The target is a novel STAND NTPase 3 domain-containing protein from Rodentibacter, possibly just one domain of it.

Target sequence: MLDISLFNERFDPKLKFDERLENYTKNKIEIFTNRNLIIISGEIAVGKSTLIRMLKKQCDNYRIIESISDFKKCLENLSNNDILCIESIGDEELESVLSDLMKIQNKVVFTTIALGYLEQYKTWPKFMEIQRIRAKMRTSPVHLRLTREDILAENIF

Starting minibinder: MSPKEIENMHYDAMDEFLEIVKRDEKGELTKKDIPRIDKLIEEVEKLIEAVDNSDMPKNQKEWIGINANYMLRRLKKIKKKLEQ

Backbone model:
Amino acid sequence: MLDISLFNERFDPKLKFDERLENYTKNKIEIFTNRNLIIISGEIAVGKSTLIRMLKKQCDNYRIIESISDFKKCLENLSNNDILCIESIGDEELESVLSDLMKIQNKVVFTTIALGYLEQYKTWPKFMEIQRIRAKMRTSPVHLRLTREDILAENIF
Amino acid sequence: MSPKEIENMHYDAMDEFLEIVKRDEKGELTKKDIPRIDKLIEEVEKLIEAVDNSDMPKNQKEWIGINANYMLRRLKKIKKKLEQ
């Protein structure tokens, strides 16, 4: 029952993983096109940042935000068509980010290690308020949980 | 129940929940609010059951489930505080 494709991944496992992640991203493109709020969860190094950068390669409107400083600069010259990809904001800064997100209508892609980790914050009701506002704009918010298992399955079938 | 109907249940519960939390943060809740809180707990429990019995995609079930479980935990904590 030896699978030669699994053997090849042992010699260069990252090469196949990135290709599978790209296919996964393409298969989910309707979500990224049509939703005003997307929350991506997944373990460290599962591919959250790579997925976002693949989206940016396809559309320059994606603005990658890796810090509160990036976020504040983005707000200073924000275009209506910009899509904010907010990565890994720390607990102390999260309330400020959420407060500013209440004031804009741009599409948002938000990443976290786990959705349950975010819900432990005192600010979760404010995040739920953002979810409610955005649900009334056009389409319901969506959560994508990235796992290695799901990404790998996209290339097998 | 259709996914649209469940989605409406979710957002109706969120609207009520967010108002209760705002009043809690302002110190405006009293024991007179407990029946309203109990009613919302029942609605959120109905939401969880509806999600569990639905054909919604797994990611959508997880999304609603996380919010619903948060609402239950917070409402029970608020109720306990008011009863003391």
């Amino acid at each position: 029952m030896l699978d030669i494709s699994l053997f090849n991944e042992r010699f260069d496992p990252k090469l196949k993983f990135d290709e599978r992640l790209e296919n996964y991203t393409k298969n989910k493109i309707e979500i990224f096109t049509n939703r005003n709020l997307i929350i991506i969860s997944g373990e460290i190094a599962v591919g959250k940042s790579t997925l976002i950068r693949m989206l940016k390669k396809q559309c320059d409107n994606y603005r990658i935000i890796e810090s509160i400083s990036d976020f504040k600069k983005c707000l200073e010259n924000l275009s209506n068509n910009d899509i904010l990809c907010i990565e890994s904001i720390g607990d102390e800064e999260l309330e400020s980010v959420l407060s500013d997100l209440m004031k804009i209508q741009n599409k948002v892609v938000f990443t976290t290690i786990a959705l349950g980790y975010l819900e432990q914050y005192k600010t979760w009701p404010k995040f739920m308020e953002i979810q409610r506002i955005r649900a009334k704009m056009r389409t319901s918010p969506v959560h994508l949980r990235l796992t290695r298992e799901d990404i790998l399955a996209e290339n097998i079938f | 129940m259709s996914p649209k109907e469940i989605e409406n249940m979710h957002y109706d519960a969120m609207d009520e929940f967010l108002e209760i939390v705002k009043r809690d943060e302002k110190g405006e809740l009293t024991k007179k609010d407990i029946p309203r809180i109990d009613k919302l707990i029942e609605e959120v429990e109905k939401l969880i059951e509806a999600v569990d019995n639905s054909d919604m995609p797994k990611n959508q079930k997880e999304w609603i489930g996380i919010n619903a479980n948060y609402m239950l935990r917070r409402l029970k904590k608020i109720k306990k505080k008011l009863e003391q």

Nothing here comes from a binding measurement; the structures and outcomes are all predictions.

## Position 15

Changing the binder's aspartate 15 to glutamate gave a mutant that ranked higher and became the parent sequence. The longer side chain in helix 1 still packed against the target's Arg132, but its salt bridge moved from that arginine to Arg138. Binder Glu7 also gained contacts with the target's Thr139 and Ser140, so the extra reach may have settled the helix against this loop.

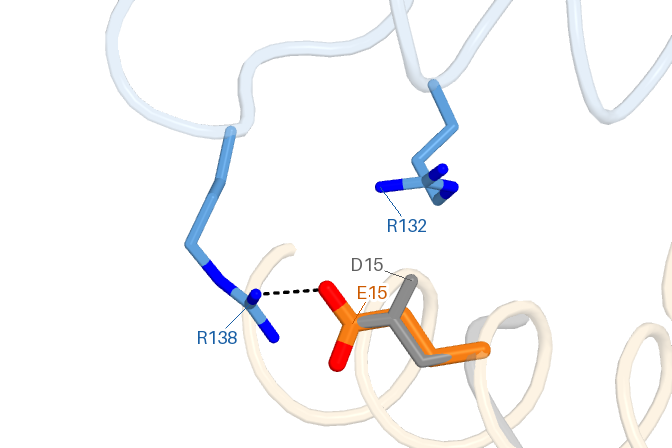
Aspartate 15 to glutamate beside Arg132 and Arg138, with the old side chain gray, the new one orange and target residues blue. Here and below, any dashes link polar atoms that lie close in one sampled model; the text goes by what most predictions agree on, which may be fewer bonds.

## Positions 8 and 11

Asparagine 8 to lysine with tyrosine 11 to methionine ranked far lower. Asn8 had hydrogen-bonded to the target's Arg138, whereas lysine, sharing the arginine's charge, found no steady partner. Met11 kept the target's Arg132 and Ala135 but lost the tyrosine's packing on residues 138 to 140 and its hydrogen bond to the Thr139 backbone. Either substitution could have been responsible.

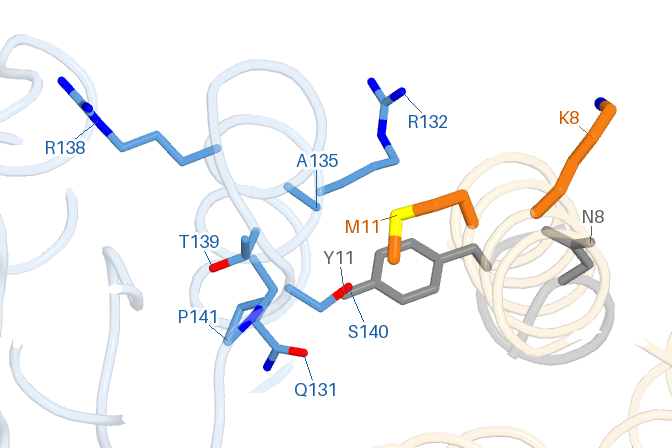
Asparagine 8 to lysine and tyrosine 11 to methionine near target Arg132, Ala135 and Arg138.

## Positions 4 and 67

The mutant pairing lysine 4 to glutamate with asparagine 67 to glutamine ranked far below the parent sequence, and could not be placed reliably on the target. Lys4 had hydrogen-bonded to the target's Met137 backbone, and Asn67, in helix 3, to its Trp124 and Gln131. Reversing the charge or lengthening the amide might have broken these bonds.

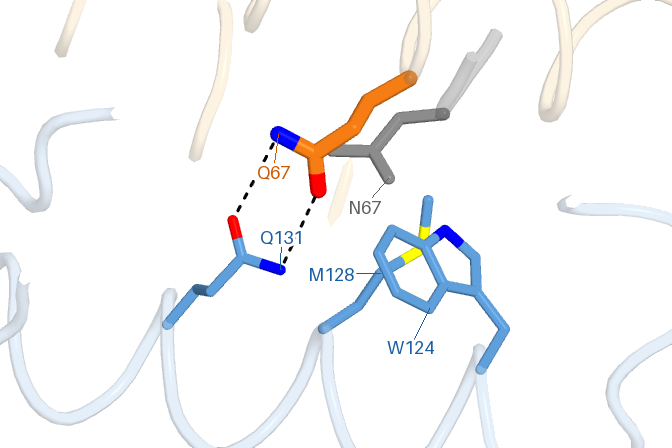
Asparagine 67 to glutamine with target Trp124, Met128 and Gln131.

## Position 63

Tryptophan 63 to phenylalanine ranked lower. The smaller ring in helix 3 still packed on the target's Ile39, Leu115, Gln131, Pro141 and His143, but no longer reached Trp124 or Phe127. Lacking the indole NH, it also gave up a hydrogen bond to Gln131. Both size and a donor seemed to matter.

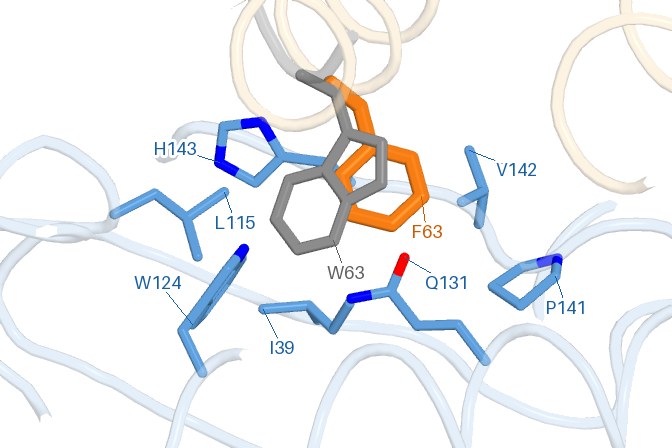
Tryptophan 63 to phenylalanine among target Ile39, Leu115, Trp124, Gln131 and His143.

## Position 69

With asparagine 69 changed to tyrosine, the design ranked much lower. Neither side chain touched the target steadily from this spot in helix 3. Binder Glu7 and Asn8 lost some loop contacts, but nothing local explained the drop.

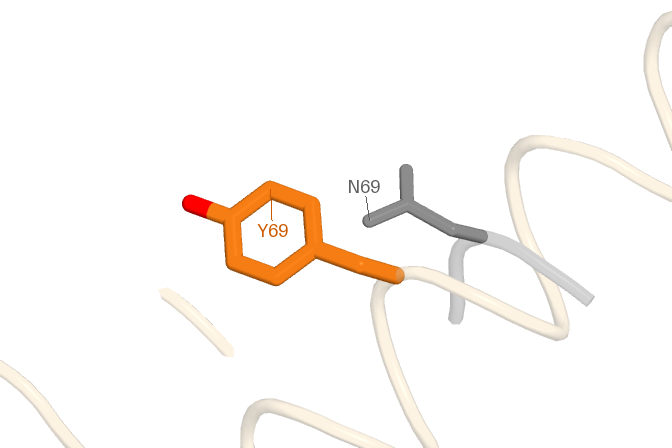
Asparagine 69 to tyrosine, with no target residue close enough to draw.

## Position 8

Asparagine 8 to glutamine also ranked far lower, leaving no trustworthy model of the complex. Asn8 had bonded to the target's Arg138 through both side chain and backbone. Since lysine had been part of a poor mutant too, this spot may have needed a short side chain.

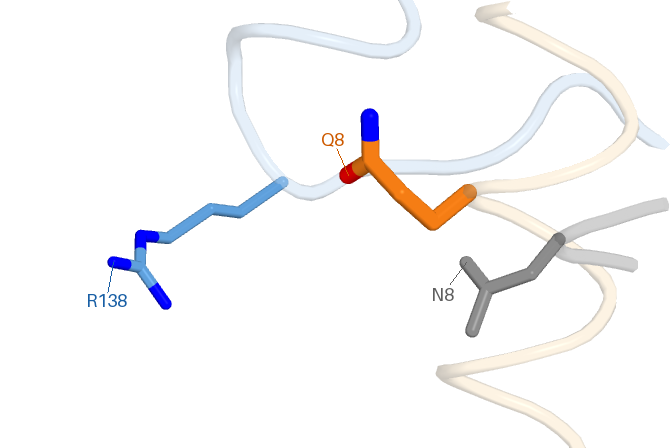
Asparagine 8 to glutamine beside target Arg138.

## Position 10

A mutant carrying histidine 10 to lysine ranked far lower. The histidine had hydrogen-bonded to the target's Ser140, while the flexible lysine merely brushed Gln131. Binder Glu7 lost loop contacts as well, suggesting that the imidazole had helped position the start of helix 1.

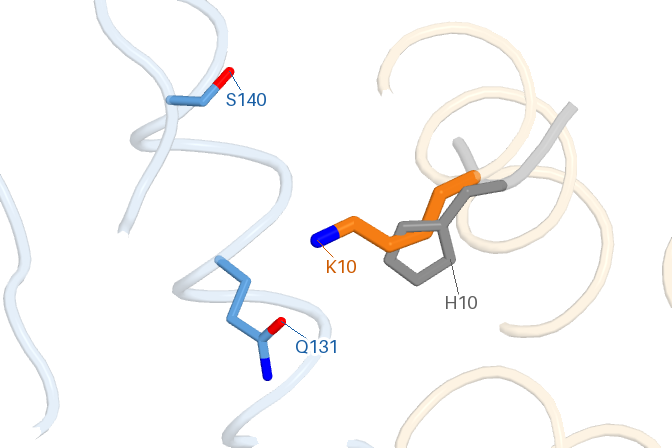
Histidine 10 to lysine with target Gln131 and Ser140.

## Position 12

The substitution of aspartate 12 to asparagine ranked lower. A salt bridge to the target's Arg138 became a hydrogen bond, and binder Asn8 lost its backbone bond to that arginine. The two side chains are nearly the same shape, which pointed to the missing charge.

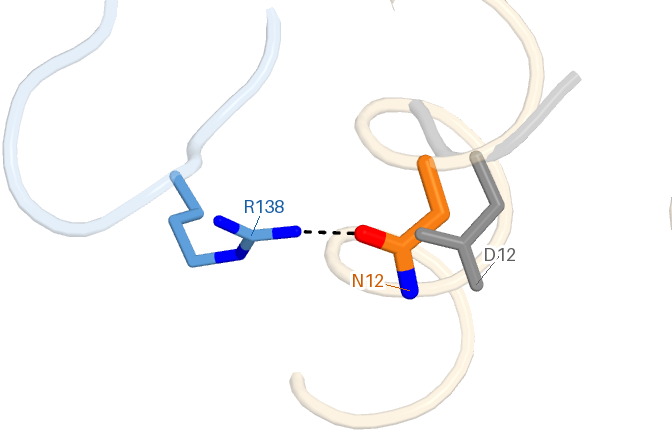
Aspartate 12 to asparagine beside target Arg138.

## Positions 7 and 11

Together, glutamate 7 to threonine and tyrosine 11 to tryptophan ranked lower. The short threonine lost the glutamate's hydrogen bonds to the target's Ser140. Trp11 picked up the target's Gln131 and Pro141 but left residues 138 to 140. The pair probably loosened the hold on that loop, though their shares could not be separated.

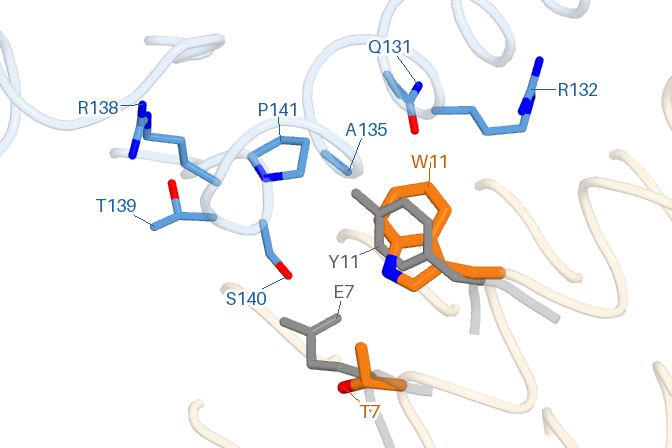
Glutamate 7 to threonine and tyrosine 11 to tryptophan near target Ala135, Arg138, Ser140 and Pro141.

## Positions 4 and 10

Lysine 4 to glutamate, now with histidine 10 to glutamine, ranked far lower. Neither new residue held a steady contact, so the hydrogen bonds to the target's Met137 backbone and Ser140 were gone. Glutamate cannot donate to a backbone carbonyl as lysine can, but it was never tried alone.

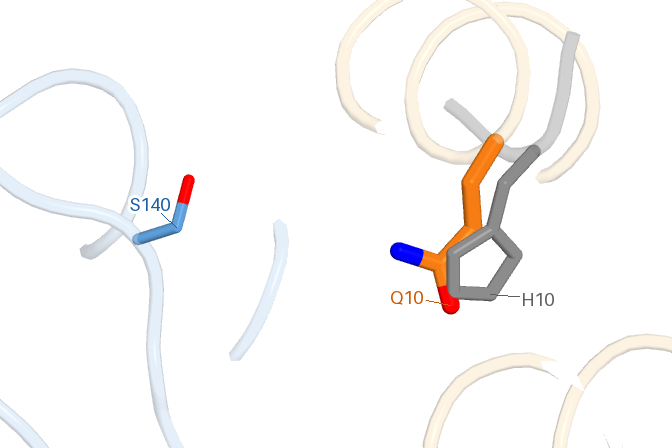
Histidine 10 to glutamine near target Ser140.

## Position 18

Replacing a helix 1 residue, leucine 18 to histidine, left the design ranked far lower. Leucine had packed on the target's Pro125, Met128 and Glu129. Histidine hydrogen-bonded to Glu129 and touched Arg132 but left the proline and methionine, apparently a poor trade of nonpolar packing for polar contact.

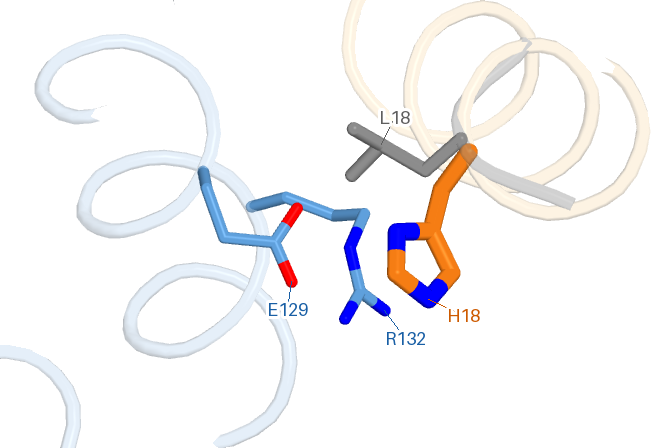
Leucine 18 to histidine with target Glu129 and Arg132, the old binder laid onto the new pose.

## Position 19

Glutamate 19 to aspartate ranked higher and was carried forward into the parent sequence. Neither acid contacted the target steadily from this helix 1 position. Binder Gln60 gained a hydrogen bond to the target's Pro141 backbone and binder Ile66 left target Trp124, but these distant shifts offered no clear explanation.

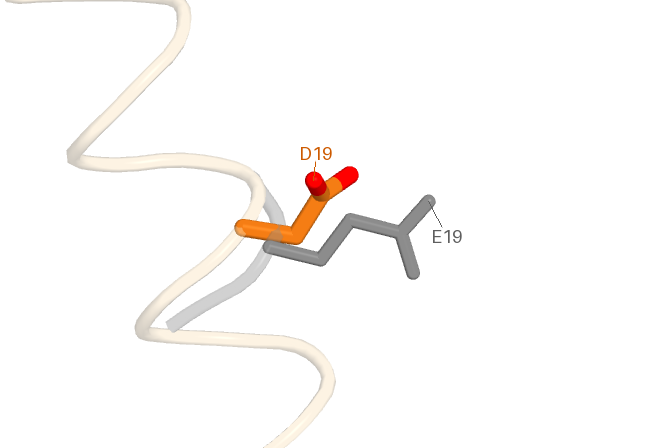
Glutamate 19 to aspartate, with no target residue close enough to draw.

## Positions 15 and 69

Combining glutamate 15 to aspartate with asparagine 69 to tyrosine ranked higher, and both substitutions entered the parent sequence. The restored Asp15 bridged to the target's Arg132 instead of Arg138, and Tyr69 now packed on target Leu115. Binder Asn59 gained a backbone-to-backbone hydrogen bond with target His143, while binder Glu7 gave up some loop contacts. Earlier comparisons had gone against both Asp15 and Tyr69, so the gain probably depended on their combination, perhaps with Asp19, and on a shifted pose.

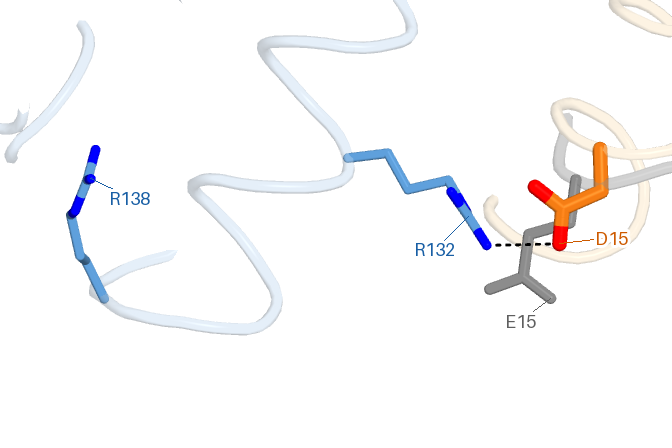
Glutamate 15 to aspartate with target Arg132 and Arg138.

## Positions 7 and 70

Glutamate 7 to methionine plus tyrosine 70 to histidine ranked far below the new parent sequence. Methionine only grazed the target's Ser140, where glutamate had hydrogen-bonded. Tyr70, in helix 3, had packed on the target's Leu118, Glu119, Trp124 and Pro125 and bonded to the Tyr121 backbone; the smaller histidine kept only Trp124. Both losses may have contributed.

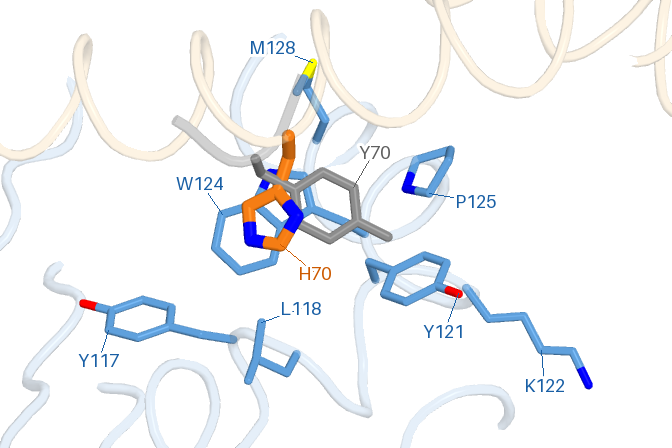
Tyrosine 70 to histidine among target Leu118, Tyr121, Trp124 and Pro125.

## Position 17

When phenylalanine 17 was changed to asparagine, the mutant ranked far lower and its placement became uncertain. The ring had rested on the target's Pro125 and Met128, a nonpolar surface that a small amide would presumably cover poorly.

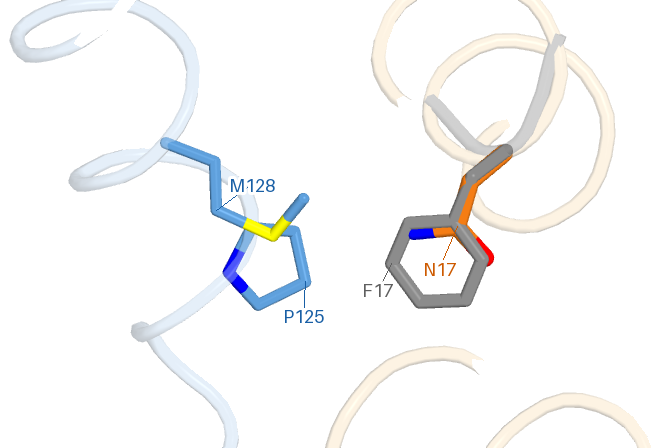
Phenylalanine 17 to asparagine with target Pro125 and Met128, the mutant laid onto the earlier design's pose.

## Position 63

Tryptophan 63 to glutamate ranked much lower. In this parent sequence the indole had bonded to the target's Gln131 and packed on Ala135, Ser140, Pro141 and Val142. Glutamate touched only Val142 and His143, and the backbone-mediated bonds of binder Asn59 and Glu62 to target His143 disappeared. As with phenylalanine, losing bulk and the donor was the likely cost, perhaps worsened by the charge.

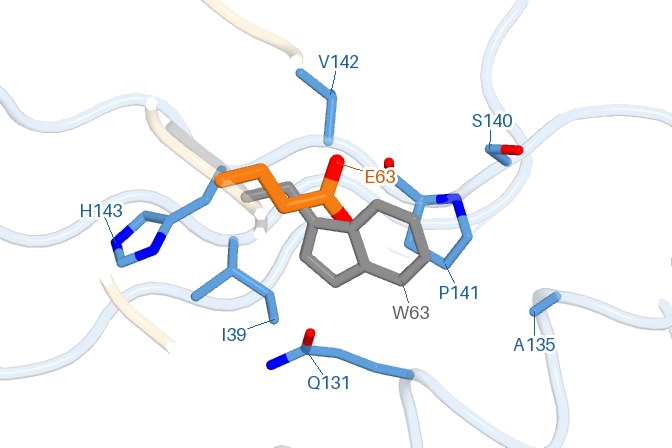
Tryptophan 63 to glutamate among target Gln131, Ala135, Pro141, Val142 and His143.

## Position 15

The mutant with aspartate 15 changed to asparagine ranked far lower. The amide packed on the target's Arg132 without a salt bridge, and binder Asn59 and Glu62 again lost bonds to target His143. Each acid had formed a salt bridge here, so charge appeared to be the important feature.

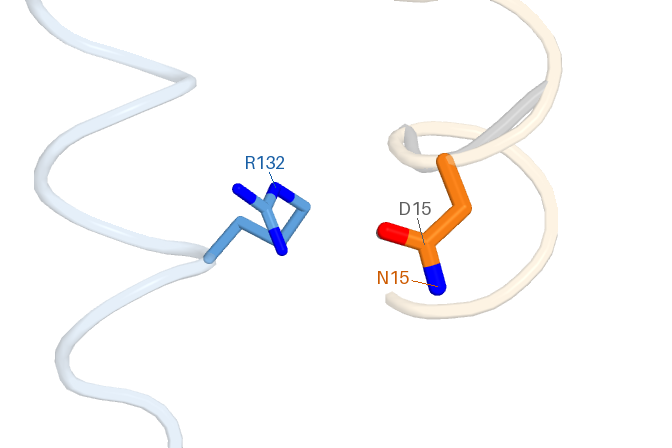
Aspartate 15 to asparagine beside target Arg132, the old binder laid onto the new pose.

## What this target wants

The best design ranked far higher than the start and had a confidently predicted interface. It differed by only two substitutions, glutamate 19 to aspartate and asparagine 69 to tyrosine.

Final minibinder: MSPKEIENMHYDAMDEFLDIVKRDEKGELTKKDIPRIDKLIEEVEKLIEAVDNSDMPKNQKEWIGINAYYMLRRLKKIKKKLEQ

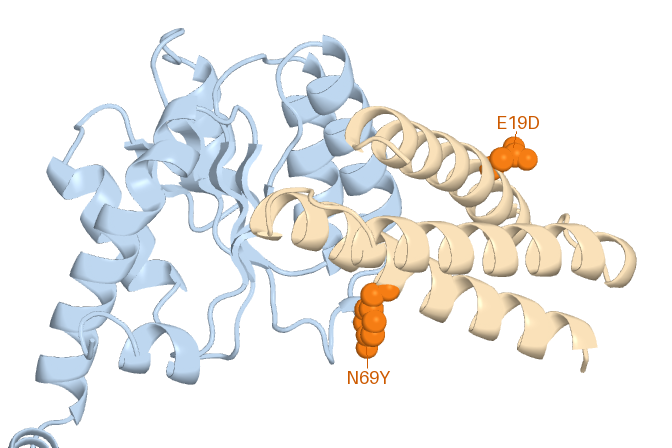
The final complex, with the target pale blue, the binder pale orange and side chains that differ from the start as orange spheres.

The predictions favored a nonpolar center, with binder Met14, Phe17, Leu18 and Met71 covering the target's Pro125 and Met128. In helix 3 they favored tryptophan at 63, large and able to donate to target Gln131. Binder Asn67 bonded to the target's Trp124 and Gln131, and Tyr70 lay across Leu118, Trp124 and Pro125, though both were changed only in double mutants. Binder Ile66 packed on target Leu115, Asn59 and Glu62 held target His143, and Arg73 paired with target Glu119.

Along helix 1, the predictions favored acids at 12 and 15 for the target's arginines, and keeping Asn8 and His10; Lys4, Glu7 and Tyr11 looked worth keeping on the weaker evidence of double mutants. They argued against neutralizing those acids, making 17 or 18 polar, or shrinking 63. Tyrosine at 69 was favored only alongside Asp15 and Asp19, so it should not be expected to help by itself.